Variants of a minibinder against a HicA family toxin

The target was a bacterial HicA family toxin from a type II toxin-antitoxin system.

Target sequence: MGDEYLLARMMRSKAGWGQADLERLYLSFGFDKREGGKHSVYVHPADPRQLRATVARHTSLPTGYVQTAIRLIRLLKEIQSESDP

Starting binder sequence: SNKTPKEVMEEFLRKLKAQADAGASVPELLSMFSDALPRMFDNGIPPTDEMGNRAMDIIVAAYRRQ

The two are predicted to dock like this:
């Protein structure tokens, strides 16, 4: 279930989110988690080479991580909604 | 050689812009940005929100041109 509430909250305010929040967001939109040691990597099967992000394991992240997630999910939605009038 | 956090961030931004000017796609630019953030953290140079905003400006400008 794509977590549209979490996405909307992040779009309104990009500060104060951690790795766990981004993981919840990515997984809710169908991204798969890959093992990365120090980092978590999230990859979407619709385009694994381009719909991917690496997230540091911290409880509070710079806003660039949230900006990246918002853009990747928008790209995903464009891909997935092409057949939806 | 003695790089400050600012110099590391400016070097990344310069490289990102060079790739955008060379025609790299938006997903490629996002991947560069996504990969750089944890590396800066690991090296003790937490990325600033200002650097993130400037990187995003570069990516959005590239989107407009493609």
């Amino acid at each position: 279930m794509g977590d549209e509430y979490l996405l909307a909250r992040m779009m309104r305010s990009k500060a104060g989110w951690g790795q766990a929040d981004l993981e919840r967001l990515y997984l809710s939109f169908g991204f798969d988690k890959r093992e990365g040691g120090k980092h978590s990597v999230y990859v979407h099967p619709a385009d694994p080479r381009q719909l991917r992000a690496t997230v540091a394991r911290h409880t509070s992240l710079p806003t660039g991580y949230v900006q990246t997630a918002i853009r990747l999910i928008r790209l995903l939605k464009e891909i997935q909604s092409e057949s939806d009038p | 050689s003695n790089k400050t956090p600012k110099e590391v961030m400016e070097e990344f931004l310069r490289k990102l812009k060079a790739q955008a000017d060379a025609g790299a796609s938006v997903p490629e630019l996002l991947s560069m940005f996504s990969d750089a953030l944890p590396r800066m953290f690991d090296n003790g140079i937490p990325p600033t929100d200002e650097m993130g905003n400037r990187a995003m400006d570069i990516i959005v400008a590239a989107y407009r041109r493609q």

None of these binders was made or assayed, and all structures and binding effects described here are computed predictions.

1. The p.Asn53Glu swap, in helix 3 of the binder, left predicted affinity about where it was. Asn53 had formed a hydrogen bond with target Gln67, whereas the longer, charged glutamate hardly met that residue. The bond appeared to be worth little in this setting, and the starting design remained the parent sequence.

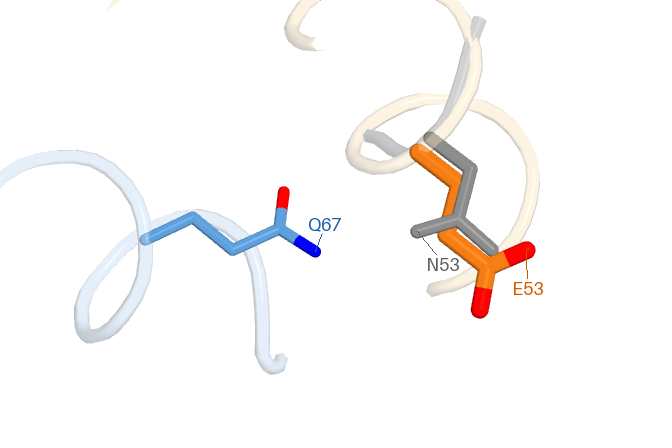
The p.Asn53Glu swap beside target Gln67, with the old side chain in gray, the new one in orange and the target residue in blue. These views use one predicted model apiece and draw its polar contacts as dashes; the text follows the consensus of the predictions, so the two can differ.

2. With p.Phe33Leu + p.Asp49Leu, predicted affinity fell sharply. In the parent sequence, Phe33 on helix 2 lay against target Gly64, while Asp49 on helix 3 rested on target Thr63 and hydrogen-bonded to its side chain and backbone. The mutant could not be placed reliably on the target, so its contacts were unknown. Leucine offers neither a flat ring nor a polar group, but this pair alone could not show which swap mattered. Neither was kept.

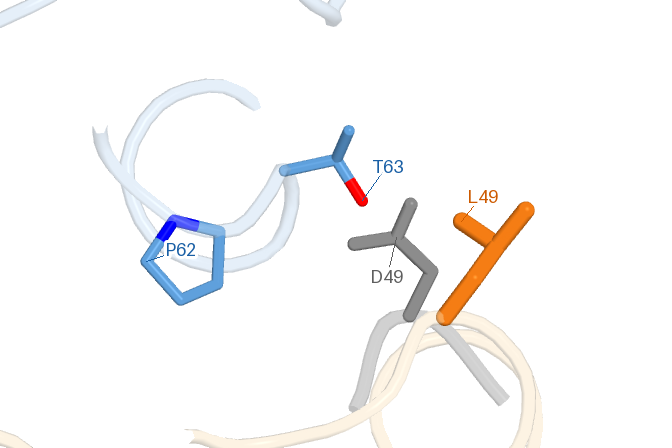
The p.Asp49Leu swap near target Pro62 and Thr63, with the mutant overlaid on the parent's pose.

3. The p.Val60Asp mutant was predicted to bind far more tightly. Val60, on binder helix 3, had only grazed target Arg71, whereas the aspartate formed salt bridges with target Arg71 and Arg74. Replacing a hydrocarbon with a negative charge beside these arginines probably explained the gain. Elsewhere, binder Tyr63 came to rest against target Glu78, while binder Leu37 and Pro38 lost their respective contacts with target Gly64 and Tyr65. This mutant became the parent sequence.

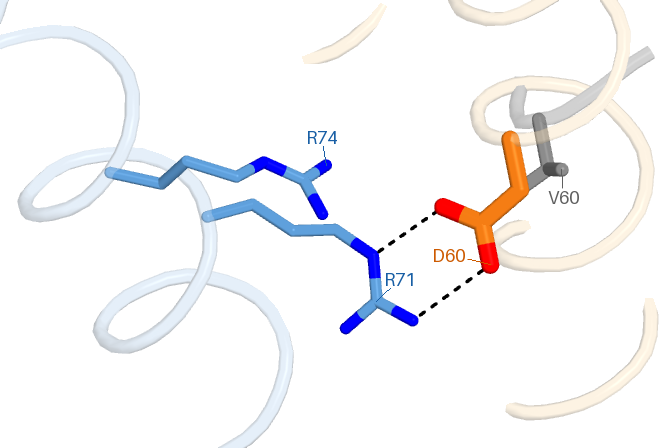
The p.Val60Asp swap with target Arg71 and Arg74.

4. Predicted affinity rose with p.Pro38Asn + p.Asp49Ala. On binder helix 2, Asn38 preserved the proline's packing against target His39 and Thr54 and added hydrogen bonds to the target's Thr54 backbone and Tyr65. Removing a proline may also have eased strain in the helix. Binder Ala49 gave up the aspartate's hydrogen bonds to target Thr63, and binder Leu37 regained contact with target Gly64. The new amide was a plausible source of the gain, although neither swap was tried alone. Both were carried forward.

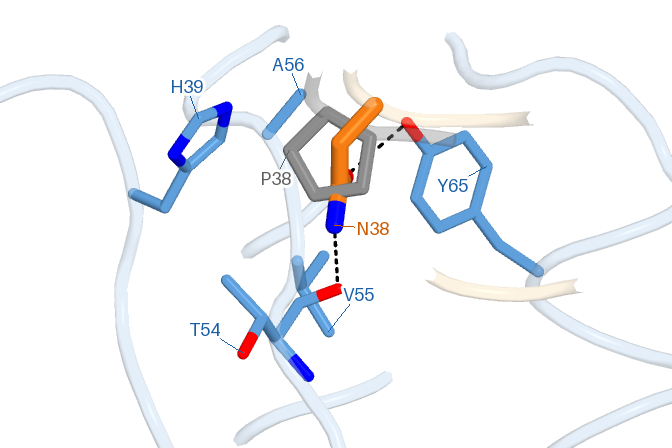
The p.Pro38Asn swap among target His39, Thr54, Val55, Ala56 and Tyr65.

5. Combining p.Asn38Asp + p.Phe41Leu gave a mutant predicted to bind far more weakly. Both swaps lay on binder helix 2, where Asn38 had bonded to target Thr54 and Tyr65, and Phe41 had nestled against target Ala56, His58 and Pro62. No dependable model of the complex emerged. Aspartate lacks the amide's hydrogen-bond donor and leucine covers less surface than phenylalanine, so either could have contributed. The parent sequence was retained.

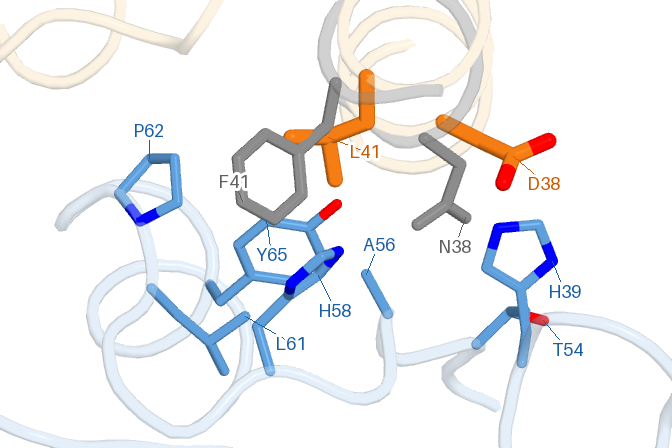
The p.Asn38Asp + p.Phe41Leu mutant overlaid on the parent's pose, near target His39, Thr54, Ala56, His58, Pro62 and Tyr65.

6. For p.Phe41Asn + p.Ala49Gly, predicted affinity dropped steeply. Binder Asn41 made a hydrogen bond to target Tyr65 but lost the ring's packing against target Ala56, His58 and Pro62. Binder Gly49, like the alanine, scarcely reached target Thr63. The lost packing was the visible cost, though glycine may also have loosened helix 3, and the two effects could not be separated. Both swaps were dropped.

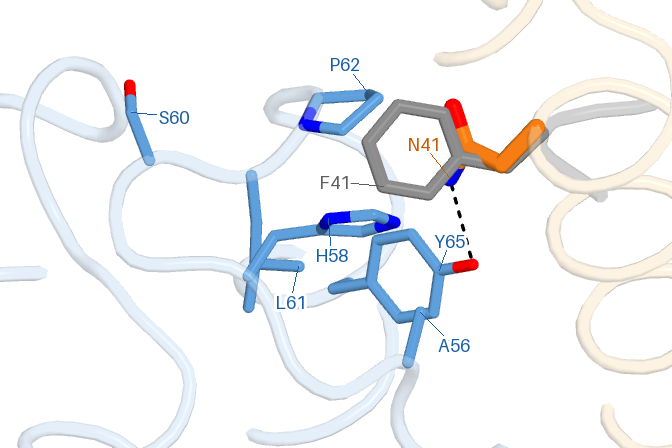
The p.Phe41Asn swap with target Ala56, His58, Ser60, Leu61, Pro62 and Tyr65.

7. The helix 3 pair p.Gly52Asn + p.Met56Trp lowered predicted affinity greatly. Binder Gly52 had made only glancing contact with target Gln67, and binder Met56 had lain across target Gln67 and Arg71. Both replacements added bulk on the same face of the helix, so crowding was a reasonable guess, but the mutant's placement was too uncertain to confirm it or to blame either swap. The parent sequence stood.

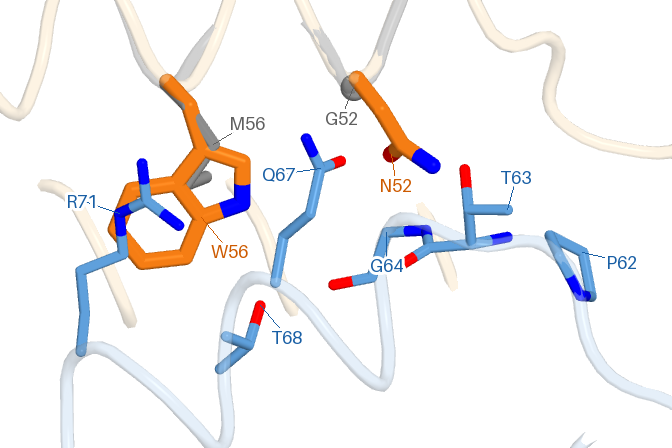
The p.Gly52Asn + p.Met56Trp mutant overlaid on the parent's pose, near target Thr63, Gly64, Gln67, Thr68 and Arg71.

8. Made again in the current parent sequence, p.Asn53Glu was predicted to bind more weakly. As in mutant 1, the glutamate forfeited the hydrogen bond to target Gln67, and this time binder Val26 also lost its contact with target Leu75. The missing bond could not by itself explain why the outcomes differed, and the effect seemed to depend on the surrounding sequence. Asn53 stayed.

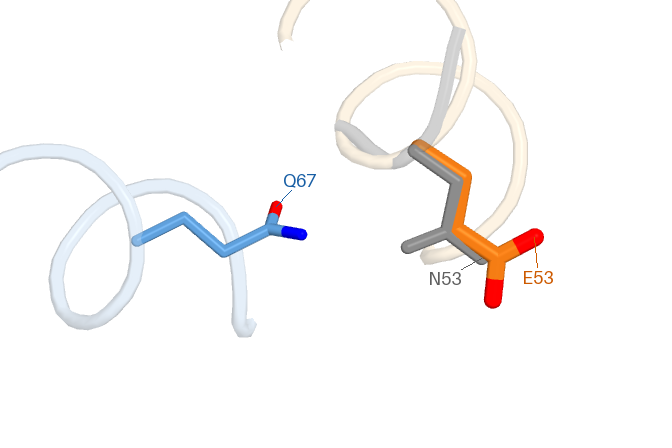
The p.Asn53Glu swap and target Gln67.

9. A large fall in predicted affinity followed p.Asn38His. The histidine on binder helix 2 still leaned on target His39, but it lost the packing against target Thr54 and the hydrogen bonds to that residue's backbone and to target Tyr65. Histidine can both donate and accept hydrogen bonds, so its larger, rigid ring probably failed to put those groups where the amide had held them. The swap was not kept.

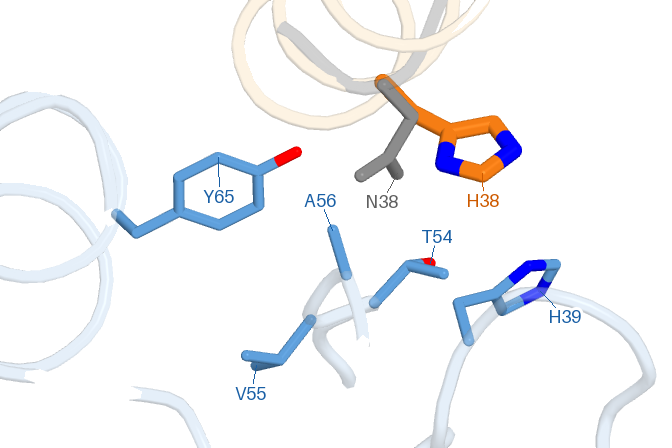
The p.Asn38His swap among target His39, Thr54, Val55, Ala56 and Tyr65.

10. The p.Val26Phe + p.Phe41Thr mutant, altered toward both ends of helix 2, was predicted to bind more weakly. Binder Phe26 kept the valine's contact with target Leu75 and also reached target Arg71. Binder Thr41 still touched target His58 and Pro62 but no longer Ala56. Target Arg74 also lost its salt bridge with binder Asp60 and its packing with binder Tyr63. Either the smaller residue at 41 or a disturbance from the ring at 26 could have been responsible, and the parent sequence was unchanged.

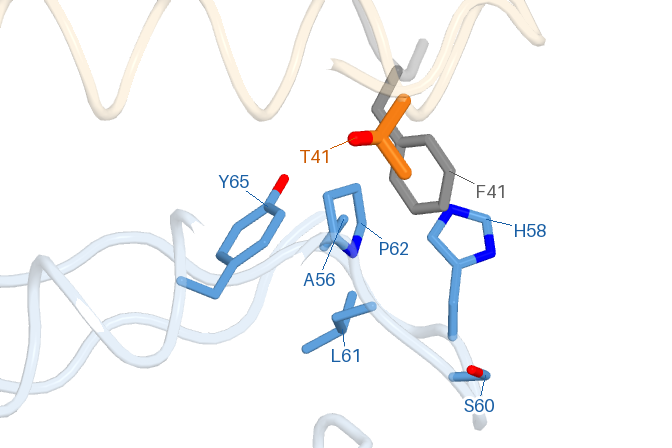
The p.Phe41Thr swap with target Ala56, His58, Ser60, Leu61, Pro62 and Tyr65.

11. On its own, p.Asn38Asp sent predicted affinity far down. The complex could not be modelled with confidence, as with mutant 5, so this swap was enough for such a loss even with binder Phe41 intact. Aspartate is nearly the same shape as asparagine, which pointed to chemistry as the cause. The site by target Thr54 and Tyr65 probably needed a hydrogen-bond donor, or tolerated a partly buried charge poorly. Asn38 was retained.

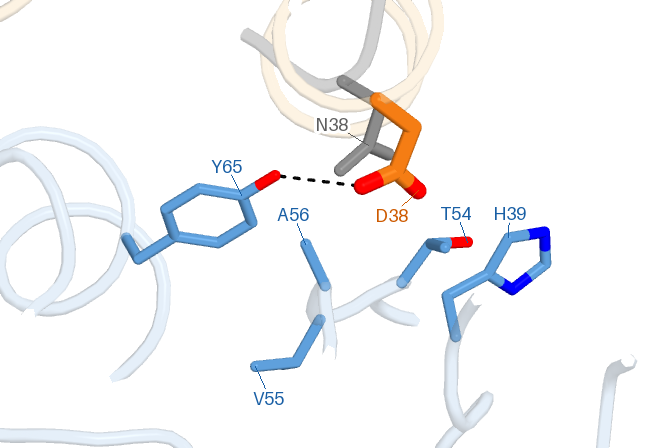
The p.Asn38Asp swap among target His39, Thr54, Val55, Ala56 and Tyr65.

12. With p.Ala49Leu alone, the binder was predicted to bind much more weakly. Ala49 on helix 3 had only brushed target Thr63, yet the leucine mutant had no trustworthy placement on the target. Leu49 might therefore have accounted for mutant 2 as well, leaving the effect of p.Phe33Leu unresolved. A branched hydrophobic side chain may have suited this spot poorly, but the contacts did not explain so large a loss. The parent sequence kept Ala49.

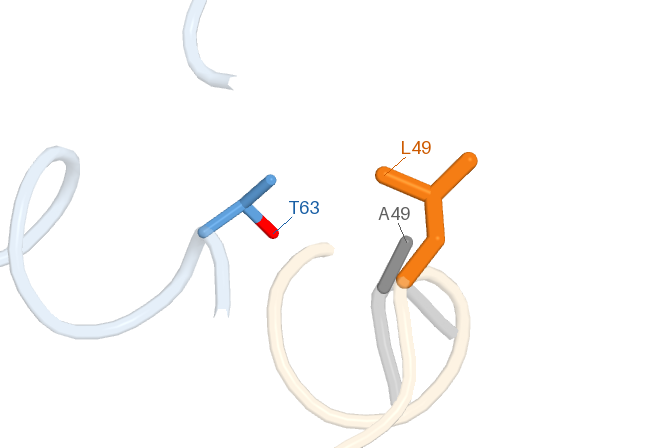
The p.Ala49Leu swap beside target Thr63, with the mutant overlaid on the parent's pose.

13. Predicted affinity fell a long way with p.Met56Gln. Like the methionine, Gln56 on binder helix 3 lay against target Gln67 and Arg71, and it even added a hydrogen bond to Arg71, so the contacts alone did not account for the result. Methionine may have been the better match for the hydrocarbon stems of those side chains, where an amide would pay a price for shedding water. The swap was discarded.

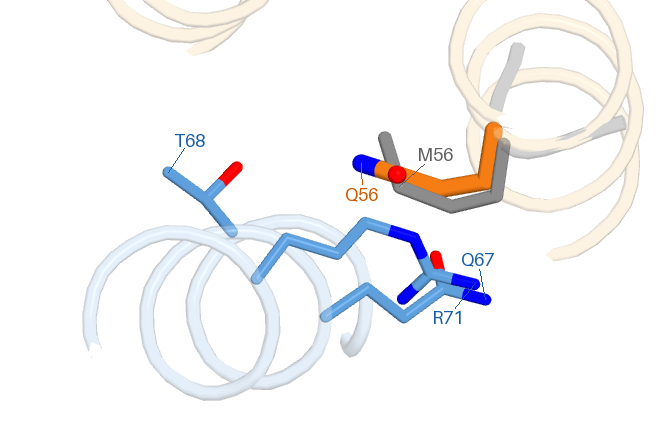
The p.Met56Gln swap with target Gln67, Thr68 and Arg71.

14. The p.Ser34Asn swap raised predicted affinity. Ser34, on binder helix 2, had hydrogen-bonded to the backbone of target Thr54 in the starting design but was barely in contact with it in the parent sequence. Asn34 made that backbone bond and also packed against the threonine, probably because its longer side chain spanned the gap. This mutant became the parent sequence.

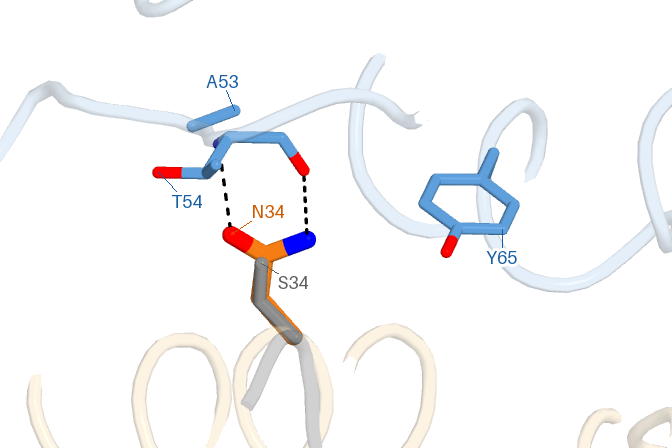
The p.Ser34Asn swap with target Ala53, Thr54 and Tyr65.

15. Under p.Ala49Gln + p.Asn53Thr, both on helix 3, predicted affinity was essentially unchanged. Binder Gln49 had as little contact with target Thr63 as the alanine had, and binder Thr53 lost the hydrogen bond to target Gln67. Unless the swaps offset each other, that bond was dispensable, and size alone had not been the trouble with leucine at 49. Neither swap was carried forward.

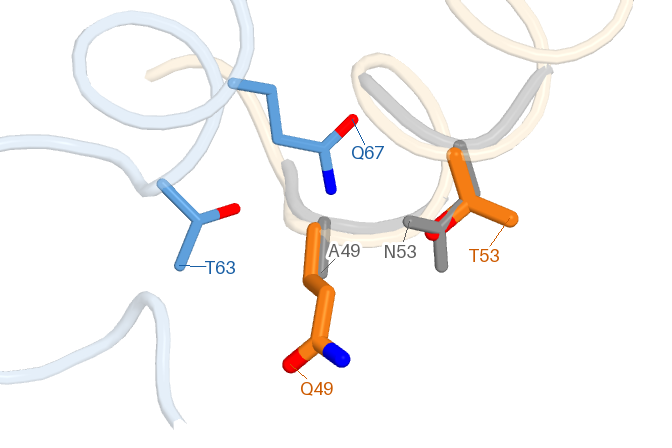
The p.Ala49Gln + p.Asn53Thr swaps with target Thr63 and Gln67.

16. The p.Gly52Ser mutant was predicted to bind more weakly. Where the glycine on binder helix 3 had just skimmed target Gln67, serine pressed against target Gly64 and Gln67 and hydrogen-bonded to the side chain and backbone of target Thr68. However, the binder shifted. Its Val26, Leu30 and Phe33 left target Leu75, Arg71 and Gly64, respectively, while its Pro27, Leu30 and Phe33 met target Arg49, Leu51 and Thr68. Even a small side chain here apparently forced a less favorable fit, and Gly52 was retained.

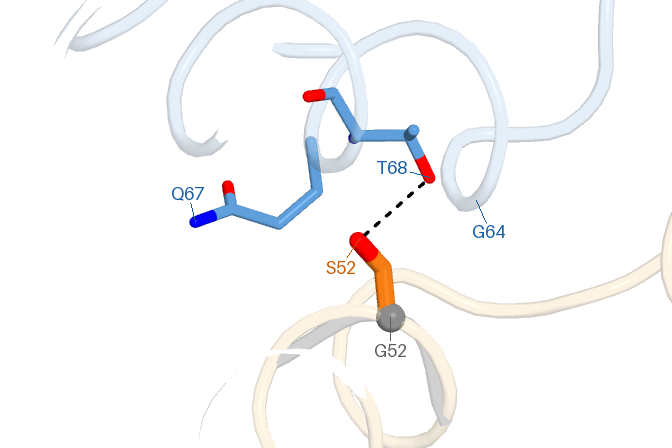
The p.Gly52Ser swap near target Gly64, Gln67 and Thr68, with the parent overlaid on the mutant's pose.

The best design overall was mutant 14, which carried p.Ser34Asn + p.Pro38Asn + p.Asp49Ala + p.Val60Asp. It was predicted to bind far more tightly than the starting design, and its interface was modelled with confidence.

Final binder sequence: SNKTPKEVMEEFLRKLKAQADAGASVPELLSMFNDALNRMFDNGIPPTAEMGNRAMDIIDAAYRRQ

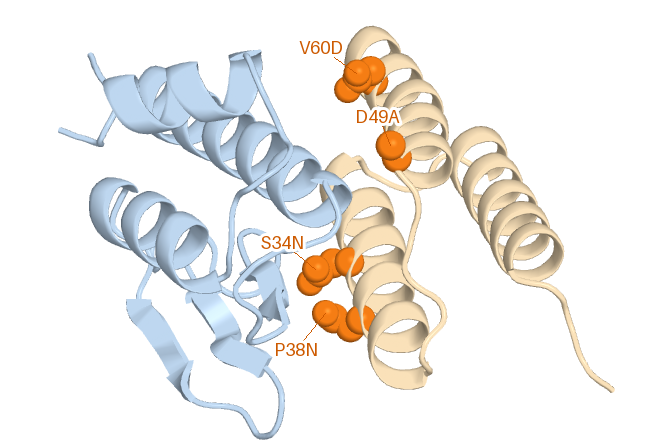
The whole final complex, with the target in pale blue, the binder in pale orange and the side chains that differ from the start as orange spheres.

On binder helix 2, the predictions favored neutral amides at 34 and 38, where asparagines bonded to the target's strand backbone at Thr54, and Asn38 also reached target Tyr65. Nonpolar packing surrounded them: binder Val26, Pro27 and Leu30 covered the region of target Arg71, Leu72 and Leu75, and binder Phe33 and Leu37 sat over target Gly64. Binder Phe41 spanned target Ala56, His58 and Pro62, and its ring looked worth keeping, although it was never changed alone. Nearby, binder Asp42 hydrogen-bonded to target His39.

On binder helix 3, the predictions favored glycine at 52, a flexible nonpolar methionine at 56 and, most clearly, an aspartate at 60 facing target Arg71 and Arg74, with binder Tyr63 alongside reaching target Arg74 and Glu78. Binder positions 49 and 53 allowed some latitude, with alanine and asparagine faring about as well as glutamine and threonine. The predictions argued against aspartate or histidine at 38, leucine at 49, added bulk at 52, glutamine at 56 and, in the later background, glutamate at 53. They did not reward a new hydrogen bond that came with the loss of a nonpolar side chain at 56 or with a shift of the binder across the target.